The target is a DUF1413 domain-containing protein from Staphylococcaceae.

Target sequence: MKYKGEDFNEFKRRILGAAFSLSEDITFTFSDLNLKSGFTCSTEVQQEVGRWFSYFVKHTPNVPFVIIGKNSNGNLVYRKTGPNPMRHKRNWKGGNN

Starting minibinder sequence: SRIRAGQIISDEEFEREFRRIKRAVREVRRLYREGRLTAKEAADAYAEAFYYMVRLAYSALVQKKQEFADRVLDAIYEASELFIEAKEEYRRQ

Here is the predicted structure of the unmutated complex.
């Protein structure tokens, strides 16, 4: 389900920006990104963007993030796999320069 | 035309590369909807586009060009939906 409200689109941008700005090999949760983003929105929007981010990372190839597990609270833990995501992808057919 | 992750590039080069990638994604979508690409071929082409868009997004962020970064990140999101559509069709075949 996609939420297209103004807050949803802006928060998504802020979350992507926060995630892309992280240093290589940093592990993080969505809550870490939420805090880093500095964006204020309803809990409902936060939950929807959180679900969207997990789906985005799980299903979008060649992005510099991987899911590495869950923490003790049951929240997904991600790792920033680089500024160059192709260093960690072996099945990319035409992306080596 | 190869942009390294974090490479400093001019605004003109950014716009040229971004336009080229967006045009490529539009062409893949067109060919796929016309039945001239299989779902697998379309998904593979969208996946290749993410490689280039991610590099542009990171270049823009390193240069603190937030407007450029936002435009590329939106394009990544939109292409991810196109990828998922093609991938789901491929899985049904």
């Amino acid at each position: 389900m996609k939420y297209k409200g103004e807050d949803f689109n802006e928060f998504k941008r802020r979350i992507l920006g926060a995630a892309f700005s992280l240093s290589e090999d940093i592990t993080f949760t969505f809550s870490d990104l939420n805090l880093k983003s500095g964006f204020t929105c309803s809990t409902e929007v936060q939950q929807e963007v959180g679900r969207w981010f997990s789906y985005f990372v799980k299903h979008t190839p060649n992005v510099p993030f991987v899911i590495i597990g869950k923490n003790s609270n049951g929240n997904l833990v991600y790792r920033k796999t680089g500024p160059n995501p192709m260093r960690h992808k072996r099945n990319w057919k035409g992306g080596n320069n | 035309s190869r942009i390294r992750a974090g490479q400093i590039i001019s605004d003109e080069e950014f716009e040229r590369e971004f336009r080229r990638i967006k045009r490529a994604v539009r062409e893949v979508r067109r060919l796929y909807r016309e039945g001239r690409l299989t779902a697998k071929e379309a998904a593979d082409a969208y996946a290749e586009a993410f490689y280039y868009m991610v590099r542009l997004a990171y270049s823009a962020l390193v240069q603190k060009k937030q407007e450029f970064a936002d435009r590329v990140l939106d394009a990544i999101y939109e292409a991810s939906e196109l990828f998922i559509e093609a991938k789901e069709e491929y899985r049904r075949q």

All structures and changes in binding described here are computed predictions, untested by measurement.

The first candidate changes Y to D at binder position 52, in helix 2. With this mutation in place, predicted binding falls. The tyrosine hydrogen-bonds to the backbone of target G94, which the much shorter aspartate may be unable to reach. The variant cannot be placed reliably on the target, so its contacts are unknown.

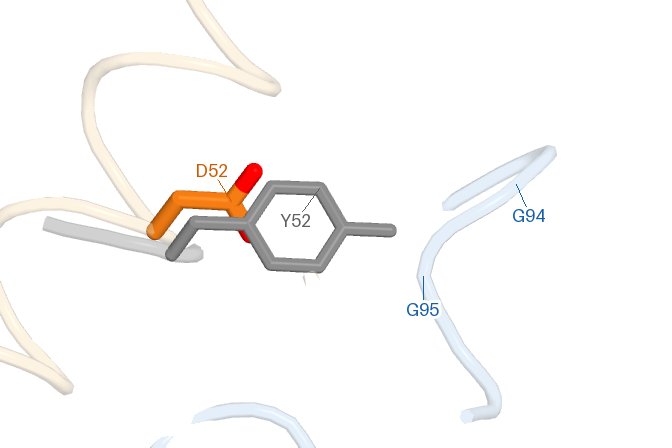
Y to D at position 52, overlaid on the earlier pose, with the old side chain gray, the new one orange and target G94 and G95 blue. The close-ups each come from a single predicted structure, whose polar contacts are dashed; only those that persist from model to model count as bonds in the text.

Changing Y to N at position 51, also in helix 2, is predicted to make the binder less potent than the starting design. The tyrosine lies against target W92 and G95. Asparagine offers far less packing surface, a plausible cause, although the modelled placement is too uncertain to confirm it.

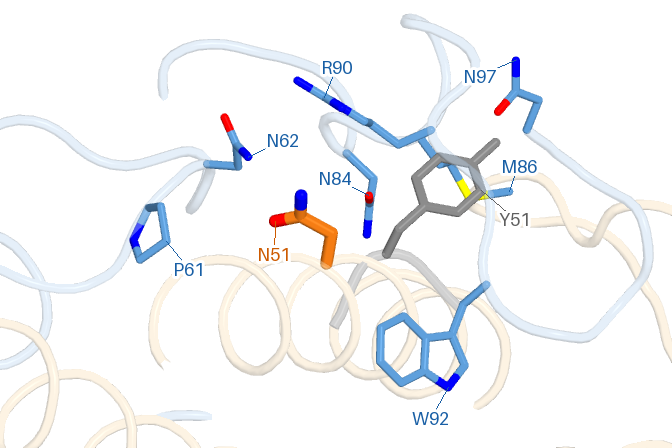
Y to N at position 51, with target residues including P61, N62, M86 and W92.

Once Y to L at position 51 is introduced, the modelled interaction weakens. Leucine is hydrophobic, yet it too yields no dependable pose. Since both a polar and a nonpolar replacement fall short, the size or shape of the tyrosine probably matters.

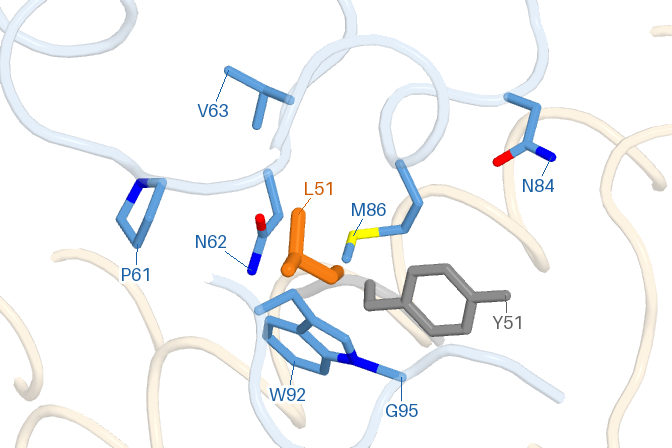
Y to L at position 51, overlaid on the earlier pose, with target residues including N62, W92 and G95.

With E to I at position 48 in place, predicted binding stays about level. This helix 2 glutamate rests against target W92, whereas isoleucine makes no lasting contact, suggesting that the interaction is worth little. The starting design remains the best design so far.

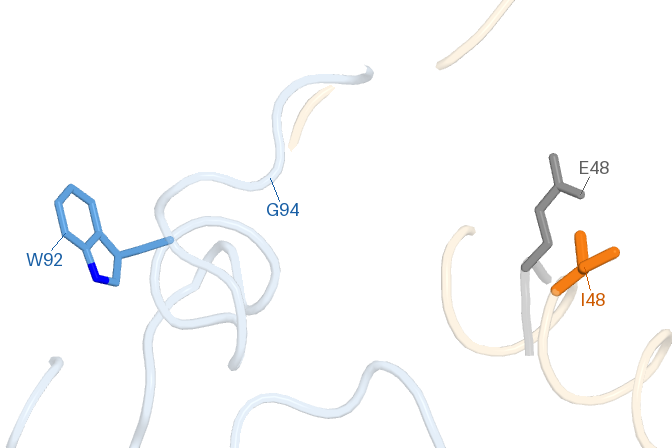
E to I at position 48, with target W92 and G94.

Changing F to L at position 50, in helix 2, is predicted to make the binder far more potent. Leucine packs against target T60 and P61, just as phenylalanine does, but the binder settles differently. Binder Y58 now touches target G82 and hydrogen-bonds to its backbone, while binder Y77 gains a hydrogen bond to target K12. The smaller side chain may fit this target loop more comfortably, allowing contacts to form elsewhere. The mutation is carried forward.

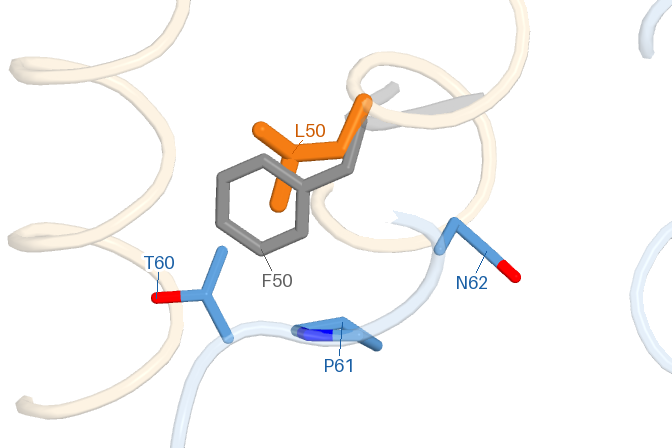
F to L at position 50, with target T60, P61 and N62.

Once F to Y at position 83 is added to the L50 design, the computed interaction weakens. Either ring, projecting from helix 3, sits against target P61, so the contacts do not explain the loss. One possibility is that the added hydroxyl is partly shielded from water without gaining a partner.

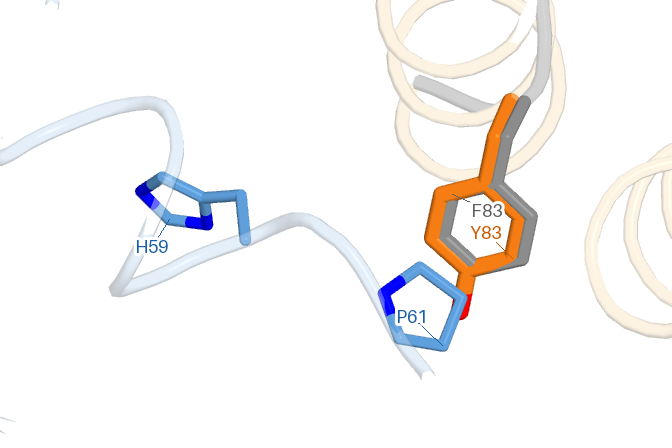
F to Y at position 83, with target H59 and P61.

With S to Y at position 80 in helix 3, predicted binding falls sharply. Serine fits against target F56 and T60 and hydrogen-bonds to the threonine, while the tyrosine variant has no trustworthy placement. Both residues carry a hydroxyl, but a site that suits serine probably lacks room for an aromatic ring.

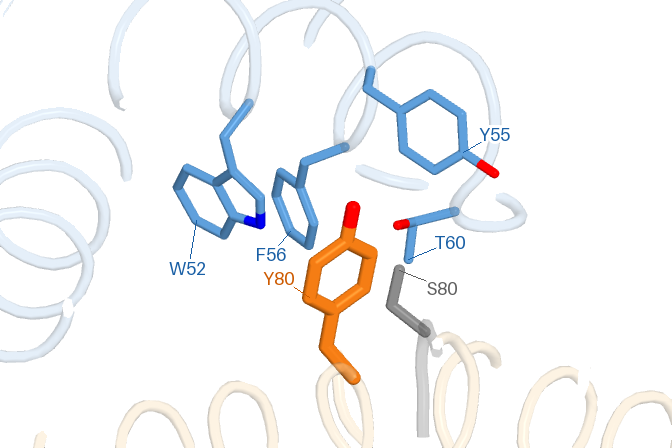
S to Y at position 80, with target W52, Y55, F56 and T60.

Changing E to I at position 48, now in the L50 design, is expected to leave the binder less potent. Neither side chain holds a steady contact here. The binder moves, however: its A5 leaves target P83, and its Y58 loses both packing and a hydrogen bond with target K80. A mutation that is neutral in one design can thus carry a cost in a close relative.

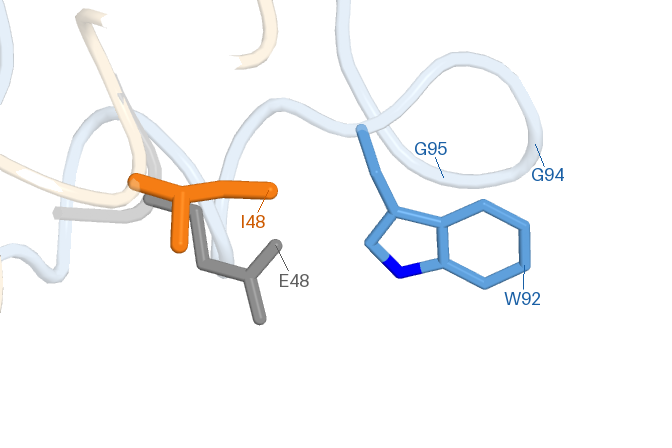
E to I at position 48, with target W92, G94 and G95.

Once A to R at position 45 is introduced, the predicted interaction persists essentially unaltered. Neither residue at this helix 2 position engages the target consistently, so the added length and positive charge appear to go unused. The mutation is not kept.

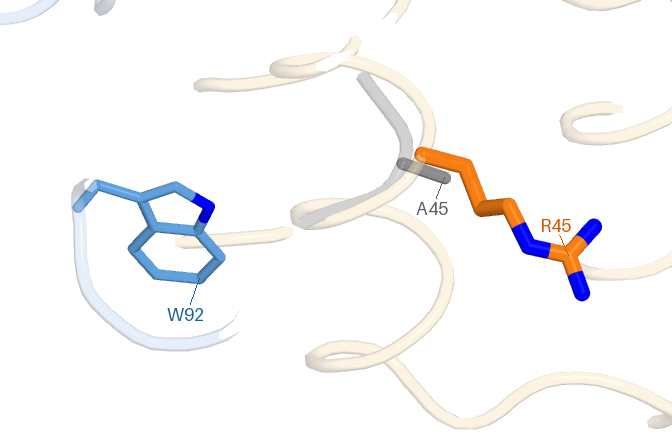
A to R at position 45, with target W92.

With R to E at position 20 in helix 1, computed binding falls. Neither residue has a stable partner on the target, although the hydrogen bond between binder S80 and target T60 disappears. Reversing the charge might disturb the binder's own helices or its longer-range electrostatics, but no direct contact accounts for the result.

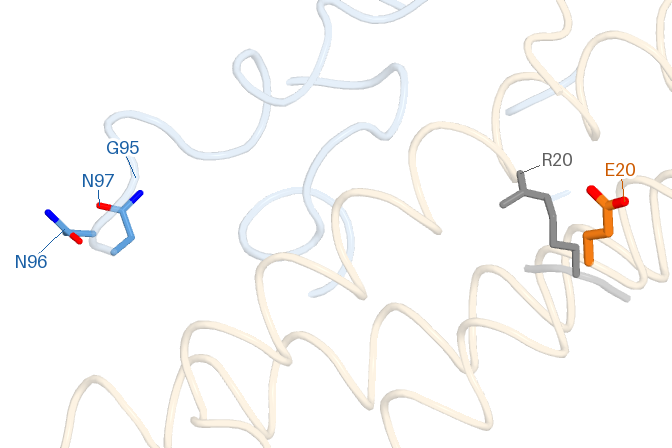
R to E at position 20, with target G95, N96 and N97.

Changing R to M at position 55, in helix 2, is predicted to lower potency relative to the best design so far. Arginine hydrogen-bonds to target N84, whereas methionine leans on target P85. In the shifted pose, binder Y51 and V54 also reach that proline, but binder A5 loses target P83 and binder Y58 no longer packs against target G82. The new nonpolar contacts apparently do not repay what is lost.

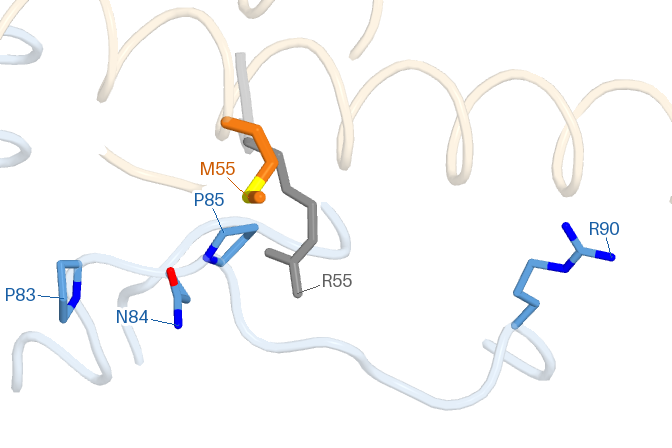
R to M at position 55, with target P83, N84, P85 and R90.

Once V to Q at position 54 is introduced, the modelled interaction weakens greatly. This helix 2 valine nestles among target F20, V63 and P64, while glutamine only grazes target F20, N62 and P64. Hydrogen bonds from binder Y58 to the target G82 backbone and from binder S80 to target T60 also vanish. A long, polar side chain seems poorly matched to this hydrophobic patch.

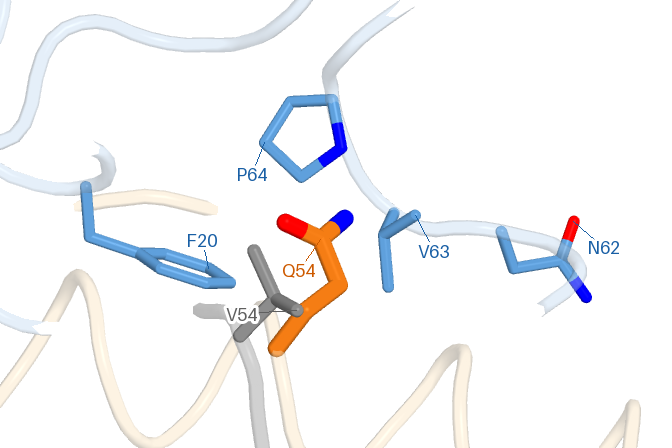
V to Q at position 54, with target F20, N62, V63 and P64.

With Y to N at position 51, this time in the L50 design, predicted binding falls. Here the tyrosine rests on target N62. Asparagine keeps that contact and adds target M86, but binder S80 loses its hydrogen bond to target T60. Touching more residues need not help, and the result again suggests a preference for the broad tyrosine ring.

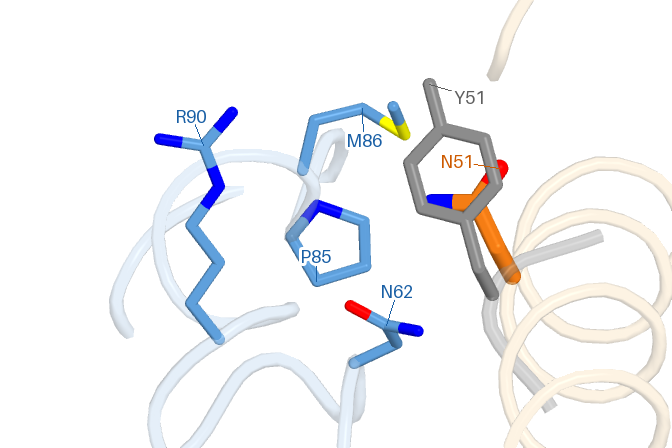
Y to N at position 51, with target N62, P85, M86 and R90.

Changing A to W at position 47, in helix 2, is predicted to make the binder far less potent. Alanine sits against target P61, and its backbone hydrogen-bonds to target N62. Tryptophan retains these interactions and adds packing with target N62, K89 and W92, so the contacts alone do not explain the drop. The pose does shift, suggesting that the bulky ring forces a less favorable fit.

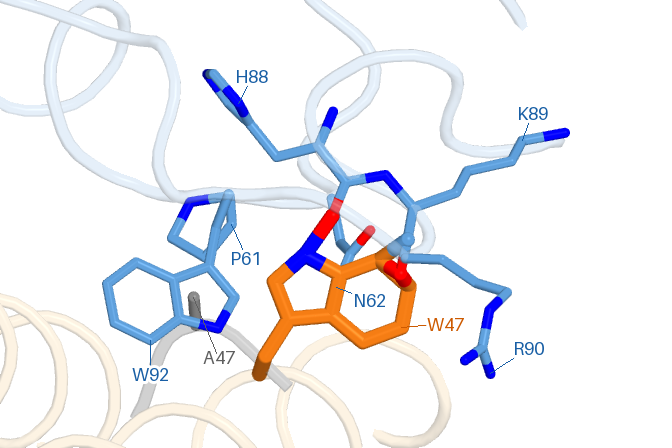
A to W at position 47, with target residues including P61, N62, K89 and W92.

Once V to S at position 54 is introduced, the computed interaction weakens. Serine still touches target F20, trades packing against target V63 and P64 for P85, and hydrogen-bonds to the target N62 backbone. Binder Y51, R55 and A57 gain contacts, but binder Y58 loses its packing with target F20 and P64 and its hydrogen bond to target K80. As with glutamine, a polar group appears to be a poor substitute for valine's nonpolar surface.

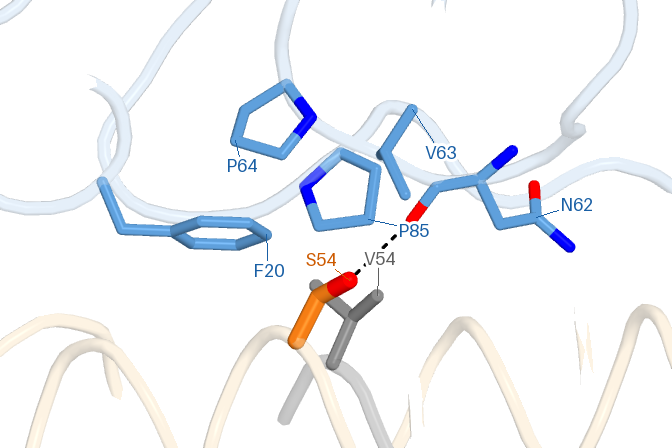
V to S at position 54, with target F20, N62, V63, P64 and P85.

With Y to I at position 77 in helix 3, predicted binding rises. Tyrosine hydrogen-bonds to target K12 and lies against target K12 and W52. Isoleucine gives up the hydrogen bond but extends the packing to target R13 and L16. As the binder adjusts, its D70, L73 and D74 also pack against target R13, though its Y58 stops packing against target G82. The compact hydrophobic side chain probably lets helix 3 sit more snugly along the target helix. This mutation joins L50 in the best design so far.

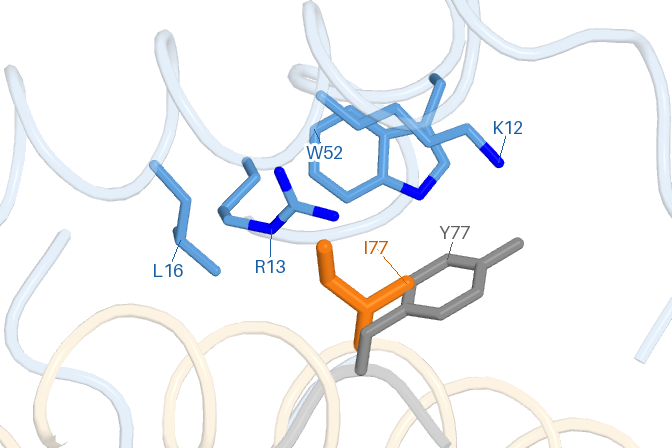
Y to I at position 77, with target K12, R13, L16 and W52.

Changing E to L at position 48 is expected to leave the binder about as potent as the design carrying L50 and I77. The pose moves, but neither glutamate nor leucine keeps hold of the target. As with isoleucine, a hydrophobic side chain seems to find nothing useful here, and the mutation is not kept.

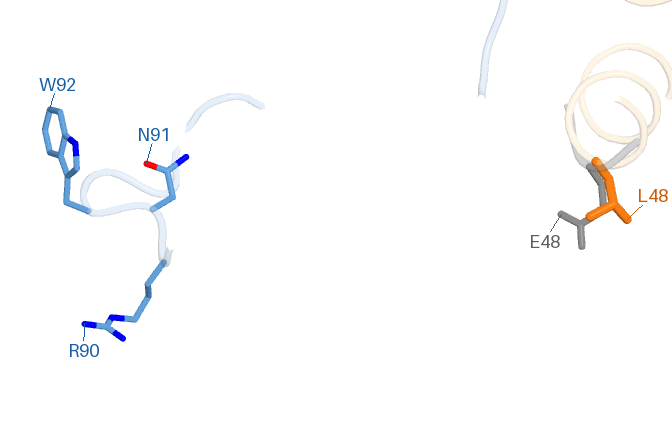
E to L at position 48, with target R90, N91 and W92.

The best design overall combines F to L at position 50 with Y to I at position 77. It is predicted to bind far better than the starting design, and its interface is modelled with confidence.

Final sequence: SRIRAGQIISDEEFEREFRRIKRAVREVRRLYREGRLTAKEAADAYAEALYYMVRLAYSALVQKKQEFADRVLDAIIEASELFIEAKEEYRRQ

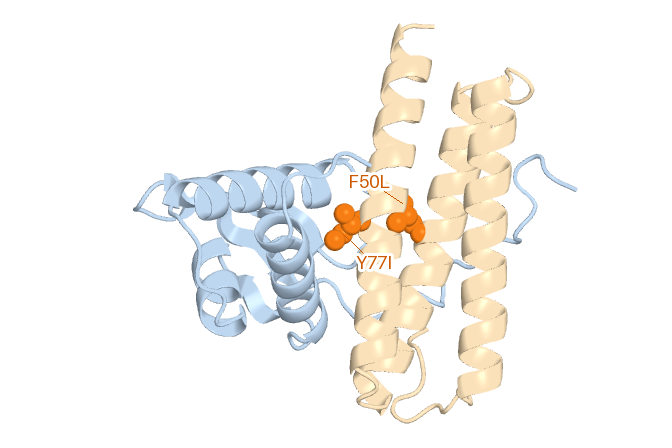
The whole final complex, with the target pale blue, the binder pale orange and the changed side chains, L50 and I77, as orange spheres.

The predictions favor a binder whose helices 2 and 3 present a closely fitted, largely hydrophobic face. On helix 2, compact side chains suit the target loop running from T60 to P64: alanine at 47 against target P61, with a backbone hydrogen bond to target N62, leucine at 50 against target T60 and P61, and valine at 54 against target F20 and V63. Tyrosine is preferred at 51, where it meets target N62 and P85. Binder Y58 and L61 extend the face to target P83 and F20, respectively, although no candidate varies them.

On helix 3, the predictions favor isoleucine at 77 against target K12, R13, L16 and W52, a small serine at 80 that hydrogen-bonds to target T60, and phenylalanine at 83 against target P61. Among the untested positions, binder L73 and I76 cover target L16 and F20, binder D74 forms a salt bridge with target R13, and binder I84 meets target Y55 and H59.

The predictions disfavor bulky rings at binder positions 47, 50 and 80, polar residues at 54 and an added hydroxyl at 83. They also support keeping binder R20, Y51, Y52 and R55, and show no gain from arginine at 45 or hydrophobic residues at 48. Against this target, how a side chain lets the whole binder settle appears to matter more than how many residues it touches itself.